The target was a squalene cyclase C-terminal domain-containing protein from Actinomycetes.

Target sequence: MSVNAHVLEAFGHWLGSAARDAERYRAAAVRLSGWLVAQQQPDGSWTDRWHASPFYATACCVQALSRFGYGDEAEAAIGRAVEWVLANRRPDGSWGWWRTTDEETAYAMRILLTITSGRSEEAIAGGYRHLSEAIRAGSVVGSGDPPMWHDKDLYSPLAIVHAAVLAALHQAQRLFS

Starting binder sequence: MTLKDAQIFAAEQSISPEEFREFLEFFEREMRRRGVVSDNDNDAIFDIFLEYMHRKFGDDFVL

Folding the sequences together gives this model.
Amino acid sequence: MSVNAHVLEAFGHWLGSAARDAERYRAAAVRLSGWLVAQQQPDGSWTDRWHASPFYATACCVQALSRFGYGDEAEAAIGRAVEWVLANRRPDGSWGWWRTTDEETAYAMRILLTITSGRSEEAIAGGYRHLSEAIRAGSVVGSGDPPMWHDKDLYSPLAIVHAAVLAALHQAQRLFS
Amino acid sequence: MTLKDAQIFAAEQSISPEEFREFLEFFEREMRRRGVVSDNDNDAIFDIFLEYMHRKFGDDFVL
């Protein structure tokens, strides 16, 4: 899922820059958008062979569809994903498919930031507080998270995890500043 | 798609510097083989990108 979501995002950026011969790239983007919507799980999530967590795959698909998706089906899919994230929020305000992780909390916050609502804002605030407290405690963000990235073996690329956490905090700051 | 667009995509998706170098080498070889001289030959670069993606991801890539 994430590969095709990343391709849709790249083509969307290219089309937004008024690229020549836009019809071929638009047709590819429309096809990718429809395919991503068709792959959504009944619960509103996506899965991926490149990352163990559905929060990663869902965040990739929501980001691509929210910015470059086509039609009402893409909007409806984003709504289902937001409801899935809200339904899987842990009692302490964090996220994690098997247990709380900083990485998955950041992905959940990124999904929620696509739709502004009272429920989403409250949940984003909870995730922001969780990640901020981890930083204030002097924890190396993501260092305790299980390895969830696939190539030939499972691994944890801390630089990618750190970037995801910082991006989520930065984006959420607009709600609290 | 320009060559810069494809390079940015590959840089974002590469796990290691070696993987990114493999992408660059593939594009340089294919552009030379196909006689592509412009970094803005969008259709030719798009065709090379599709071939690279099918080689790397197989059925996981849907275009």

None of these binders was made or assayed, and all structures and binding effects are computed predictions.

Binding to the target after F49W, in the binder's third helix, was predicted to be about unchanged. The phenylalanine had rested against target F11, and the larger indole also reached target V7 and W14. This hydrophobic patch apparently accommodated either ring without rewarding the extra bulk. The starting design remained the reference for comparison.

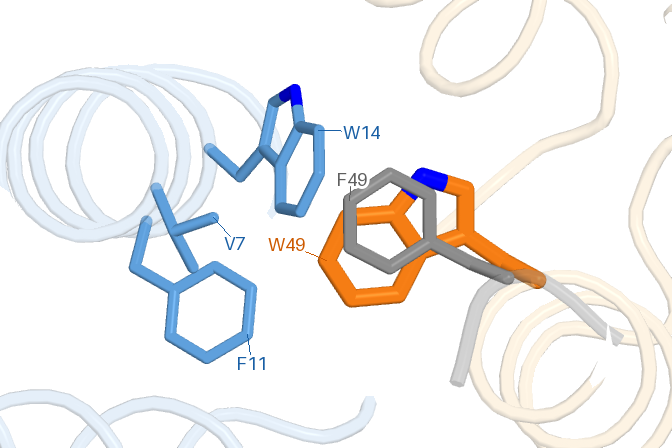
F49W beside target V7, F11 and W14, with the old side chain in gray, the new one in orange and target residues in blue. Throughout, dashed lines are the polar contacts of just the one model drawn; the discussion ignores those that don't recur across predictions.

The M1F/L63M mutant, altered at both ends of the chain, was classified as affinity-reducing in the prediction. Binder M1 had lain against target F11 and Y25, and L63 against target F11, A28, R31 and L32. The mutant could not be placed reliably on the target, so neither replacement could be singled out, and both were dropped.

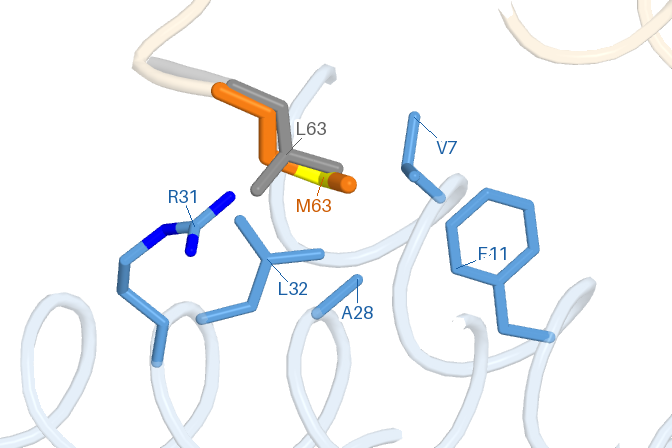
L63M with target V7, F11, A28, R31 and L32.

Once F9M was in the first helix, predicted affinity was higher, and this mutant became the reference. The ring had covered target H6, V7 and A10, whereas methionine made no lasting contact. The binder shifted: its M1 left target Y25 for H13, its D5 stopped packing on target W14, and its L3 settled against target F11 and W14. The benefit probably came from this repositioning, which brought leucine onto an aromatic surface.

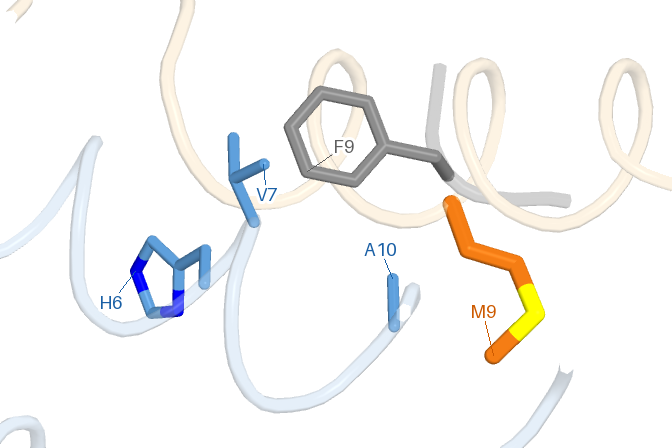
F9M with target H6, V7 and A10.

Introducing Q7M/M9W/E18R/V62I gave a binder predicted to be stronger, and all four replacements were carried forward. Binder M7 met target F11 as glutamine had, but with a less polar side chain, and W9 lay across target H6, E9 and A10. In the second helix, R18 formed a salt bridge to target D151 that glutamate could not. Binder I62 preserved valine's packing on target N4, L32 and W35 and its backbone hydrogen bonds to N4 and R31. The individual contributions could not be separated.

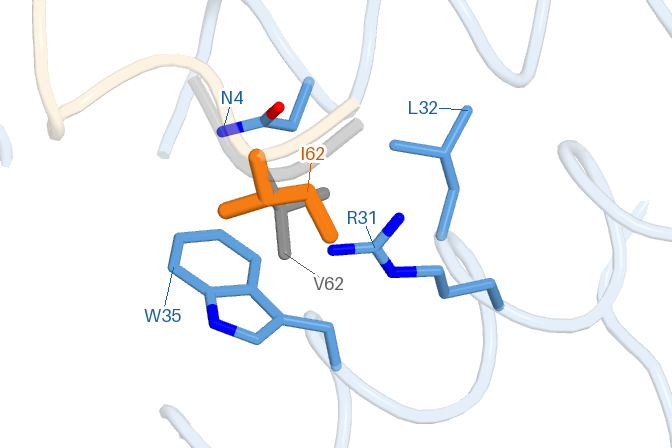
V62I with target N4, R31, L32 and W35.

After Q13R, binding was predicted to be greatly reduced, and glutamine was retained. It had packed against target H6 from the first helix, with a backbone hydrogen bond to the same residue. Arginine left the complex without a dependable pose. A longer, charged side chain may have fitted poorly beside the histidine, although no contacts were available to show this.

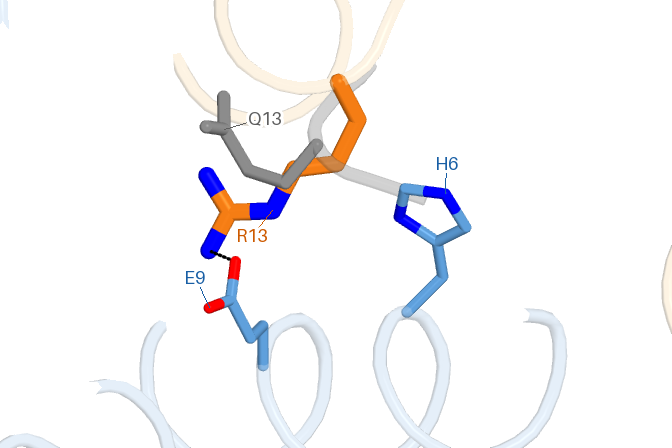
Q13R with target H6 and E9.

The prediction classed W9Q/S14V as affinity-reducing, and it was set aside. Binder Q9 gave up the indole's contacts with target H6, E9 and A10, while V14 added target H6 to serine's contact with V3. Binder Q13, S16 and K56 also lost interactions. Either the missing ring or a branched residue, less suited to a helix, could have been responsible.

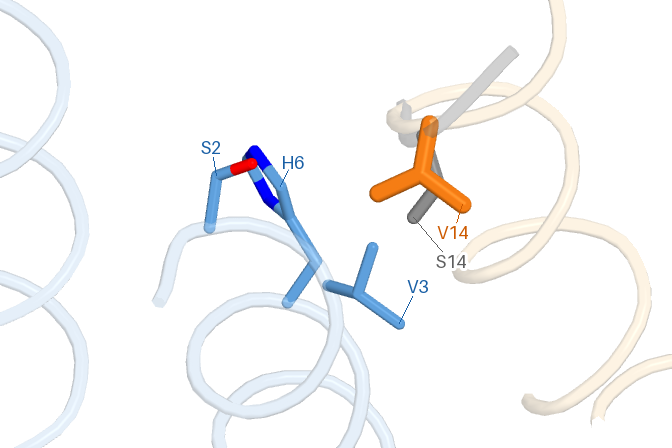
S14V with target S2, V3 and H6.

With E19S/N40L in the sequence, computed affinity was higher, making this the new reference. Binder E19 had held a negative charge close to target D151, and serine donated a hydrogen bond to it instead. Binder S16 gained backbone hydrogen bonds to target D151 and Y155, although the R18 salt bridge and the Q13 hydrogen bond were lost. Loop position 40 made no stable contact before or after, so relief of repulsion was the likelier, though unisolated, explanation.

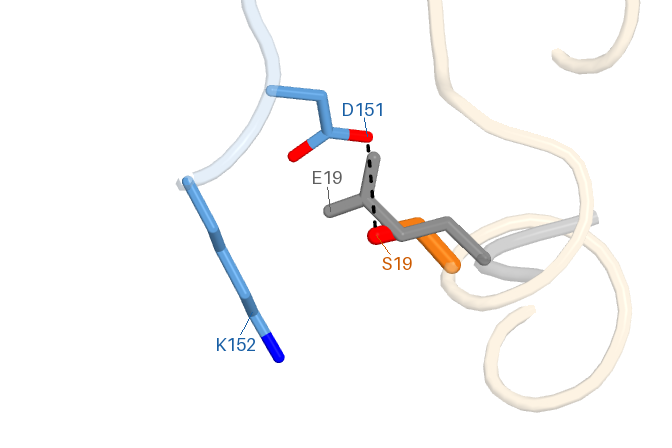
E19S with target D151 and K152.

Substituting A10D/I15V produced a far weaker binder in the model, and neither replacement was kept. Binder D10 contacted target H6 and V7 as alanine had, and loop residue 15 only grazed target D151 and Y155 in either form. Binder W9 lost target H6, and S14 lost target V3. Pressing a carboxylate against a largely nonpolar helix face was plausibly the greater cost.

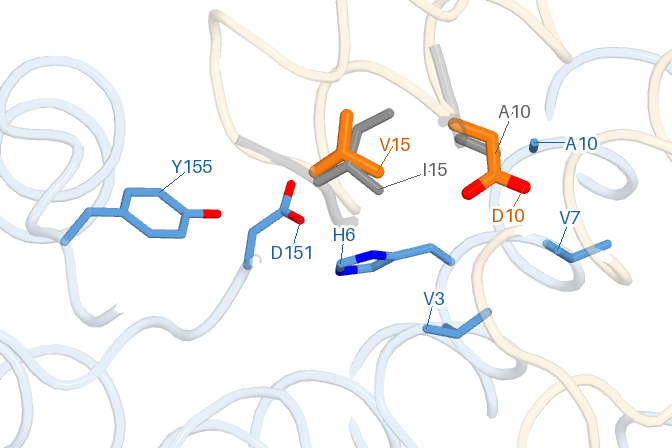
A10D/I15V with target V3, H6, V7, A10, D151 and Y155.

Binding after S14I/N42R was predicted to be reduced, leaving the reference as it was. Binder I14 touched target H6 as well as V3. In the third helix, R42 kept asparagine's interactions with target Y25, reached W14 and hydrogen-bonded to the backbone of D21. However, binder S16 lost its backbone bonds to target D151 and Y155, and W9 left target H6. Added contact at the replaced positions thus did not ensure a better complex.

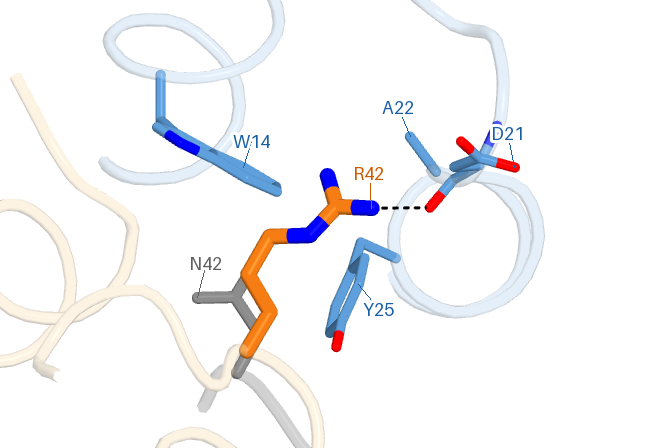
N42R with target W14, D21, A22 and Y25.

The loop mutant S16P was classified as roughly affinity-neutral by prediction and was not adopted. Serine had hydrogen-bonded to target D151 and Y155, whereas proline, lacking both a hydroxyl and an amide hydrogen, merely packed on D151. Binder S19 and K56 also lost their bonds to that aspartate, but R18 regained its salt bridge. The polar partners of target D151 therefore appeared partly interchangeable.

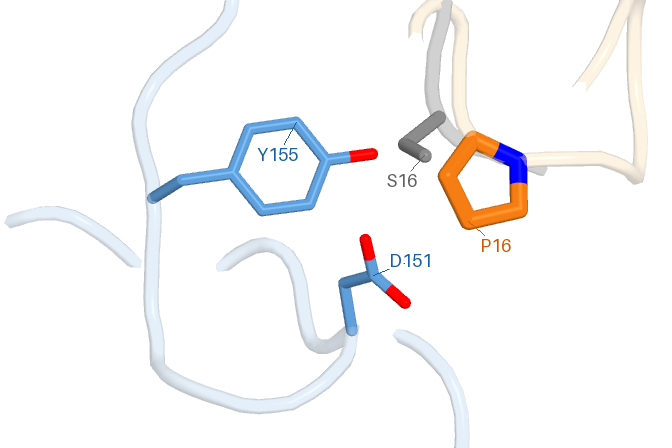
S16P with target D151 and Y155.

Once W9H/D43M/K56N/F57V was introduced, expected affinity was far lower, and the mutant was discarded. Binder H9 and N56 made no persistent contacts, forfeiting tryptophan's packing and lysine's salt bridge to target D151. Binder M43 still touched target R24 but lacked aspartate's salt bridge to it and hydrogen bonds to Y25. Binder V57 met target V3 and W50 with a smaller side chain. Any of these changes could have contributed.

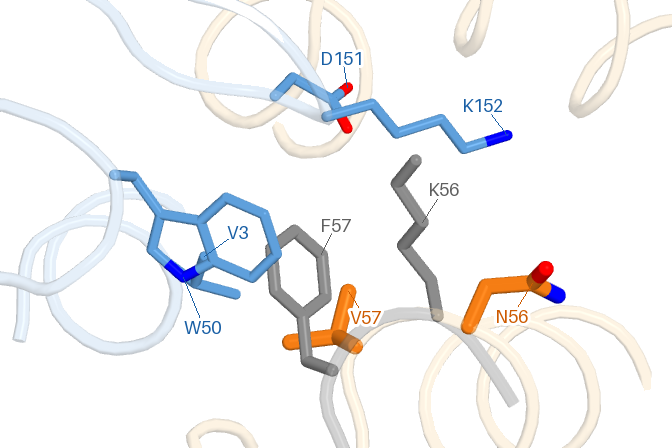
F57V/K56N with target V3, W50, D151 and K152.

Swapping in I15R/N42L/F46Y/L63G left a binder predicted to be much weaker, and the reference stood. Binder I15 had been peripheral, but N42 had engaged target Y25, F46 had packed on target F11, R24 and Y25, and L63 on target A28 and L32. No credible binding mode emerged. Adding a hydroxyl to a packed ring and removing the terminal leucine side chain were both plausible causes.

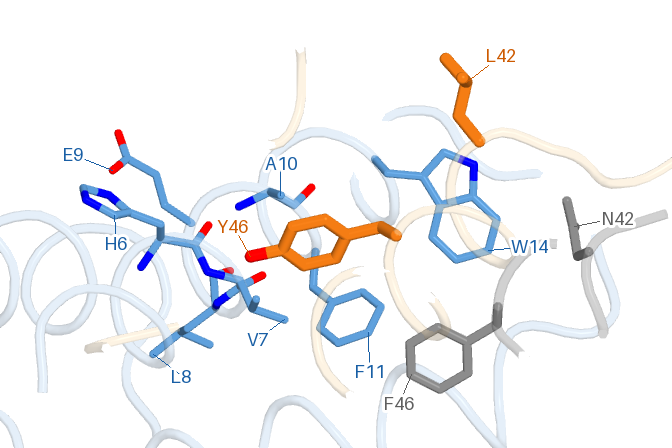
F46Y/N42L, laid onto the earlier design's pose, with target H6, V7, L8, E9, A10, F11 and W14.

Binding after D43K/F61E was predicted to be sharply reduced, and both replacements were rejected. Binder D43 had paired with target R24 and hydrogen-bonded to Y25, while F61, in the terminal loop, had brushed target V3, N4 and V7. The mutant's position on the target was unresolved. Lysine would be expected to repel the arginine, and glutamate to sit poorly beside the valines.

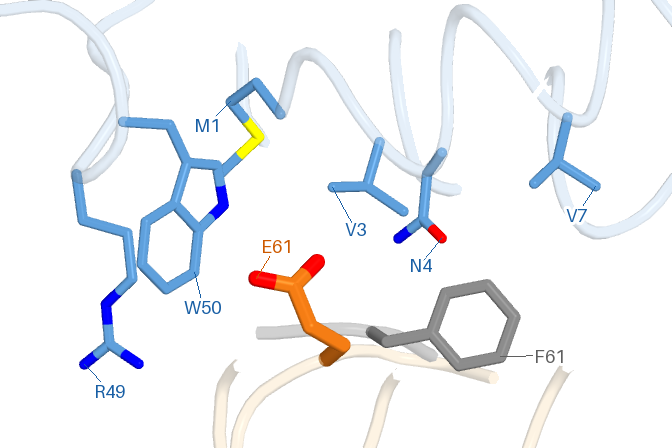
F61E with target M1, V3, N4, V7, R49 and W50.

The E25R/L50R mutant was classified as affinity-enhancing in the prediction and became the reference. Binder E25, in the second helix, had made no steady contact, and L50, in the third, had only skimmed target R24. Neither arginine engaged the target, and binder D43 and F46 each gave up an interaction. The contacts did not explain the gain.

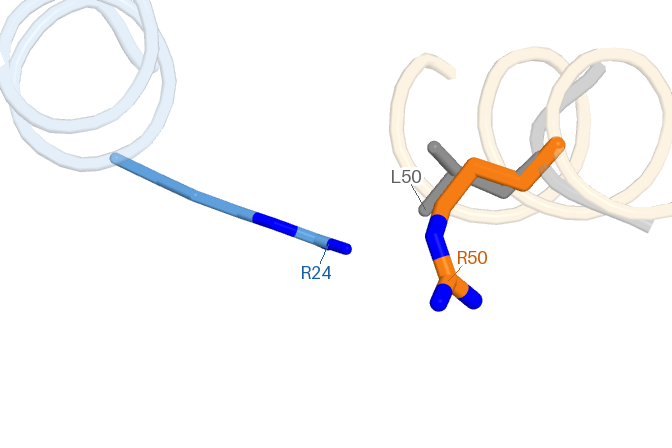
L50R with target R24.

With K56I near the end of the third helix, predicted affinity was higher, and the replacement was carried forward. Lysine's salt bridge to target D151 gave way to slight contact with target W50. Elsewhere, binder N42 gained packing on target W14 and a hydrogen bond to the backbone of R20, and F61 settled onto target V7. The salt bridge was apparently dispensable, and the benefit may have come from closer seating elsewhere.

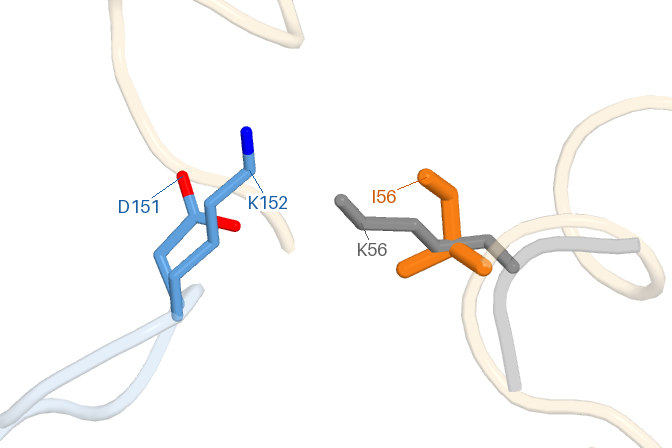
K56I with target D151 and K152.

Introducing D43N/F57A/D60R/L63V gave a far weaker modelled binder, which was not retained. Binder N43 hydrogen-bonded to target R24 and Y25 but could not form a salt bridge, and A57 no longer reached target V3 or W50. Binder R60 put a positive charge against target R49, losing aspartate's salt bridge there and its hydrogen bond to W50. Of leucine's partners, V63 kept only target L32. Charge pairing and hydrophobic packing were thus eroded together.

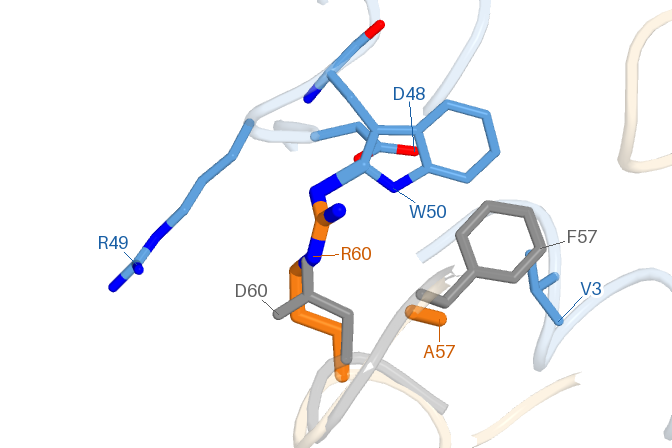
D60R/F57A with target V3, D48, R49 and W50.

After L3W/W9Y/F57E/L63M, binding was predicted to be greatly reduced, and the reference was unchanged. Binder W3 kept target F11 and W14 but lost Y25, while Y9 added target H13 to its contacts with E9 and A10. Binder E57 hydrogen-bonded to target R49 and W50, yet placed a charge where phenylalanine had covered V3 and W50. Binder M63 lost target A28 and R31. The new polar bonds seemingly did not compensate for poorer packing.

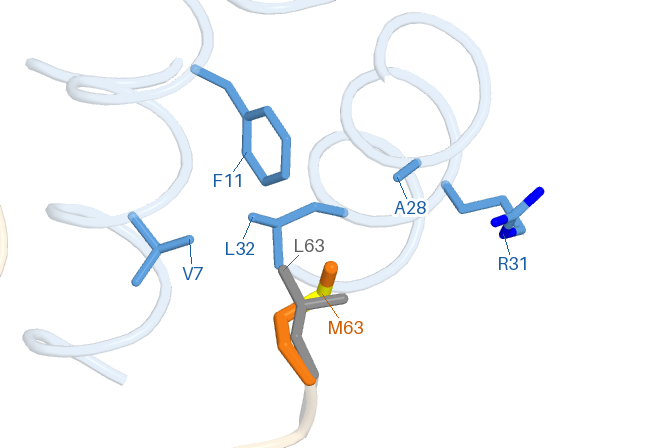
L63M with target V7, F11, A28, R31 and L32.

The prediction placed S14V/N42D in the affinity-reducing class, and it was not kept. Binder V14 again touched target V3 and H6. Binder D42 preserved the contacts with target W14 and Y25 but lost the hydrogen bond to the R20 backbone, consistent with aspartate lacking asparagine's side-chain donor. Every mutant with a branched residue at position 14 had fared worse, although that change was never tested alone.

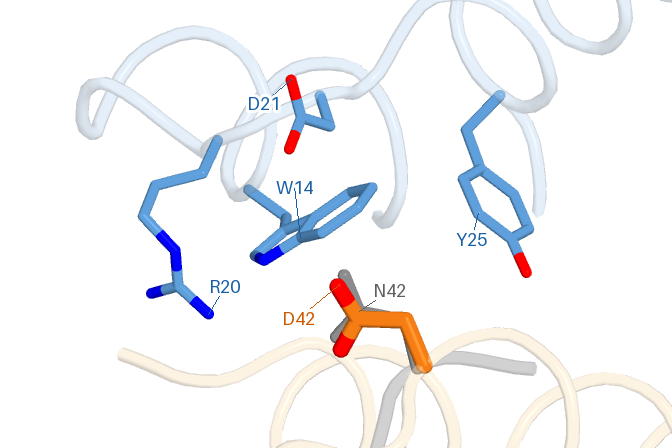
N42D with target W14, R20, D21 and Y25.

The best design was the reference established by K56I, which was predicted to bind far better than the starting design, with a confidently modelled interface. It carried Q7M/F9W/E18R/E19S/E25R/N40L/L50R/K56I/V62I.

Final binder sequence: MTLKDAMIWAAEQSISPRSFREFLRFFEREMRRRGVVSDLDNDAIFDIFREYMHRIFGDDFIL

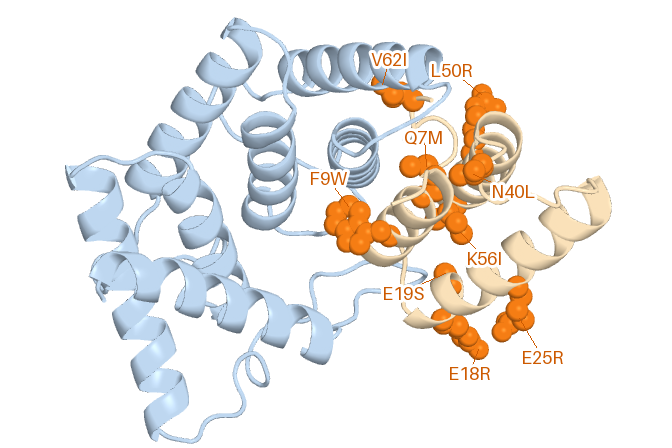
The final complex, with the target in pale blue, the binder in pale orange and side chains that differ from the start as orange spheres.

Overall, the predictions favored hydrophobic coverage of the target's first two helices. Binder L3, M7 and F46 gathered around target F11, A10 and an aromatic residue at 49 lay against target V7, and I62 and L63 covered target L32 and its neighbors. Binder F57 and F61 supplied rings beside target V3. Tryptophan suited binder position 9, although the gain from F9M showed that a ring there was not essential.

The favored polar residues were aspartates at binder positions 43 and 47 facing target R24, another at 60 facing target R49, glutamine at 13 beside target H6, and asparagine at 42 by the target R20 backbone. Near target D151, the models preferred serine to glutamate at binder position 19 and isoleucine to lysine at 56.

The clearest single replacement to avoid was Q13R. With less certainty, because the changes came in combination, the predictions also disfavored charges at binder positions 10, 57 and 61, branched residues at 14, loss of the acids at 43 and 60, and replacement of the terminal leucine.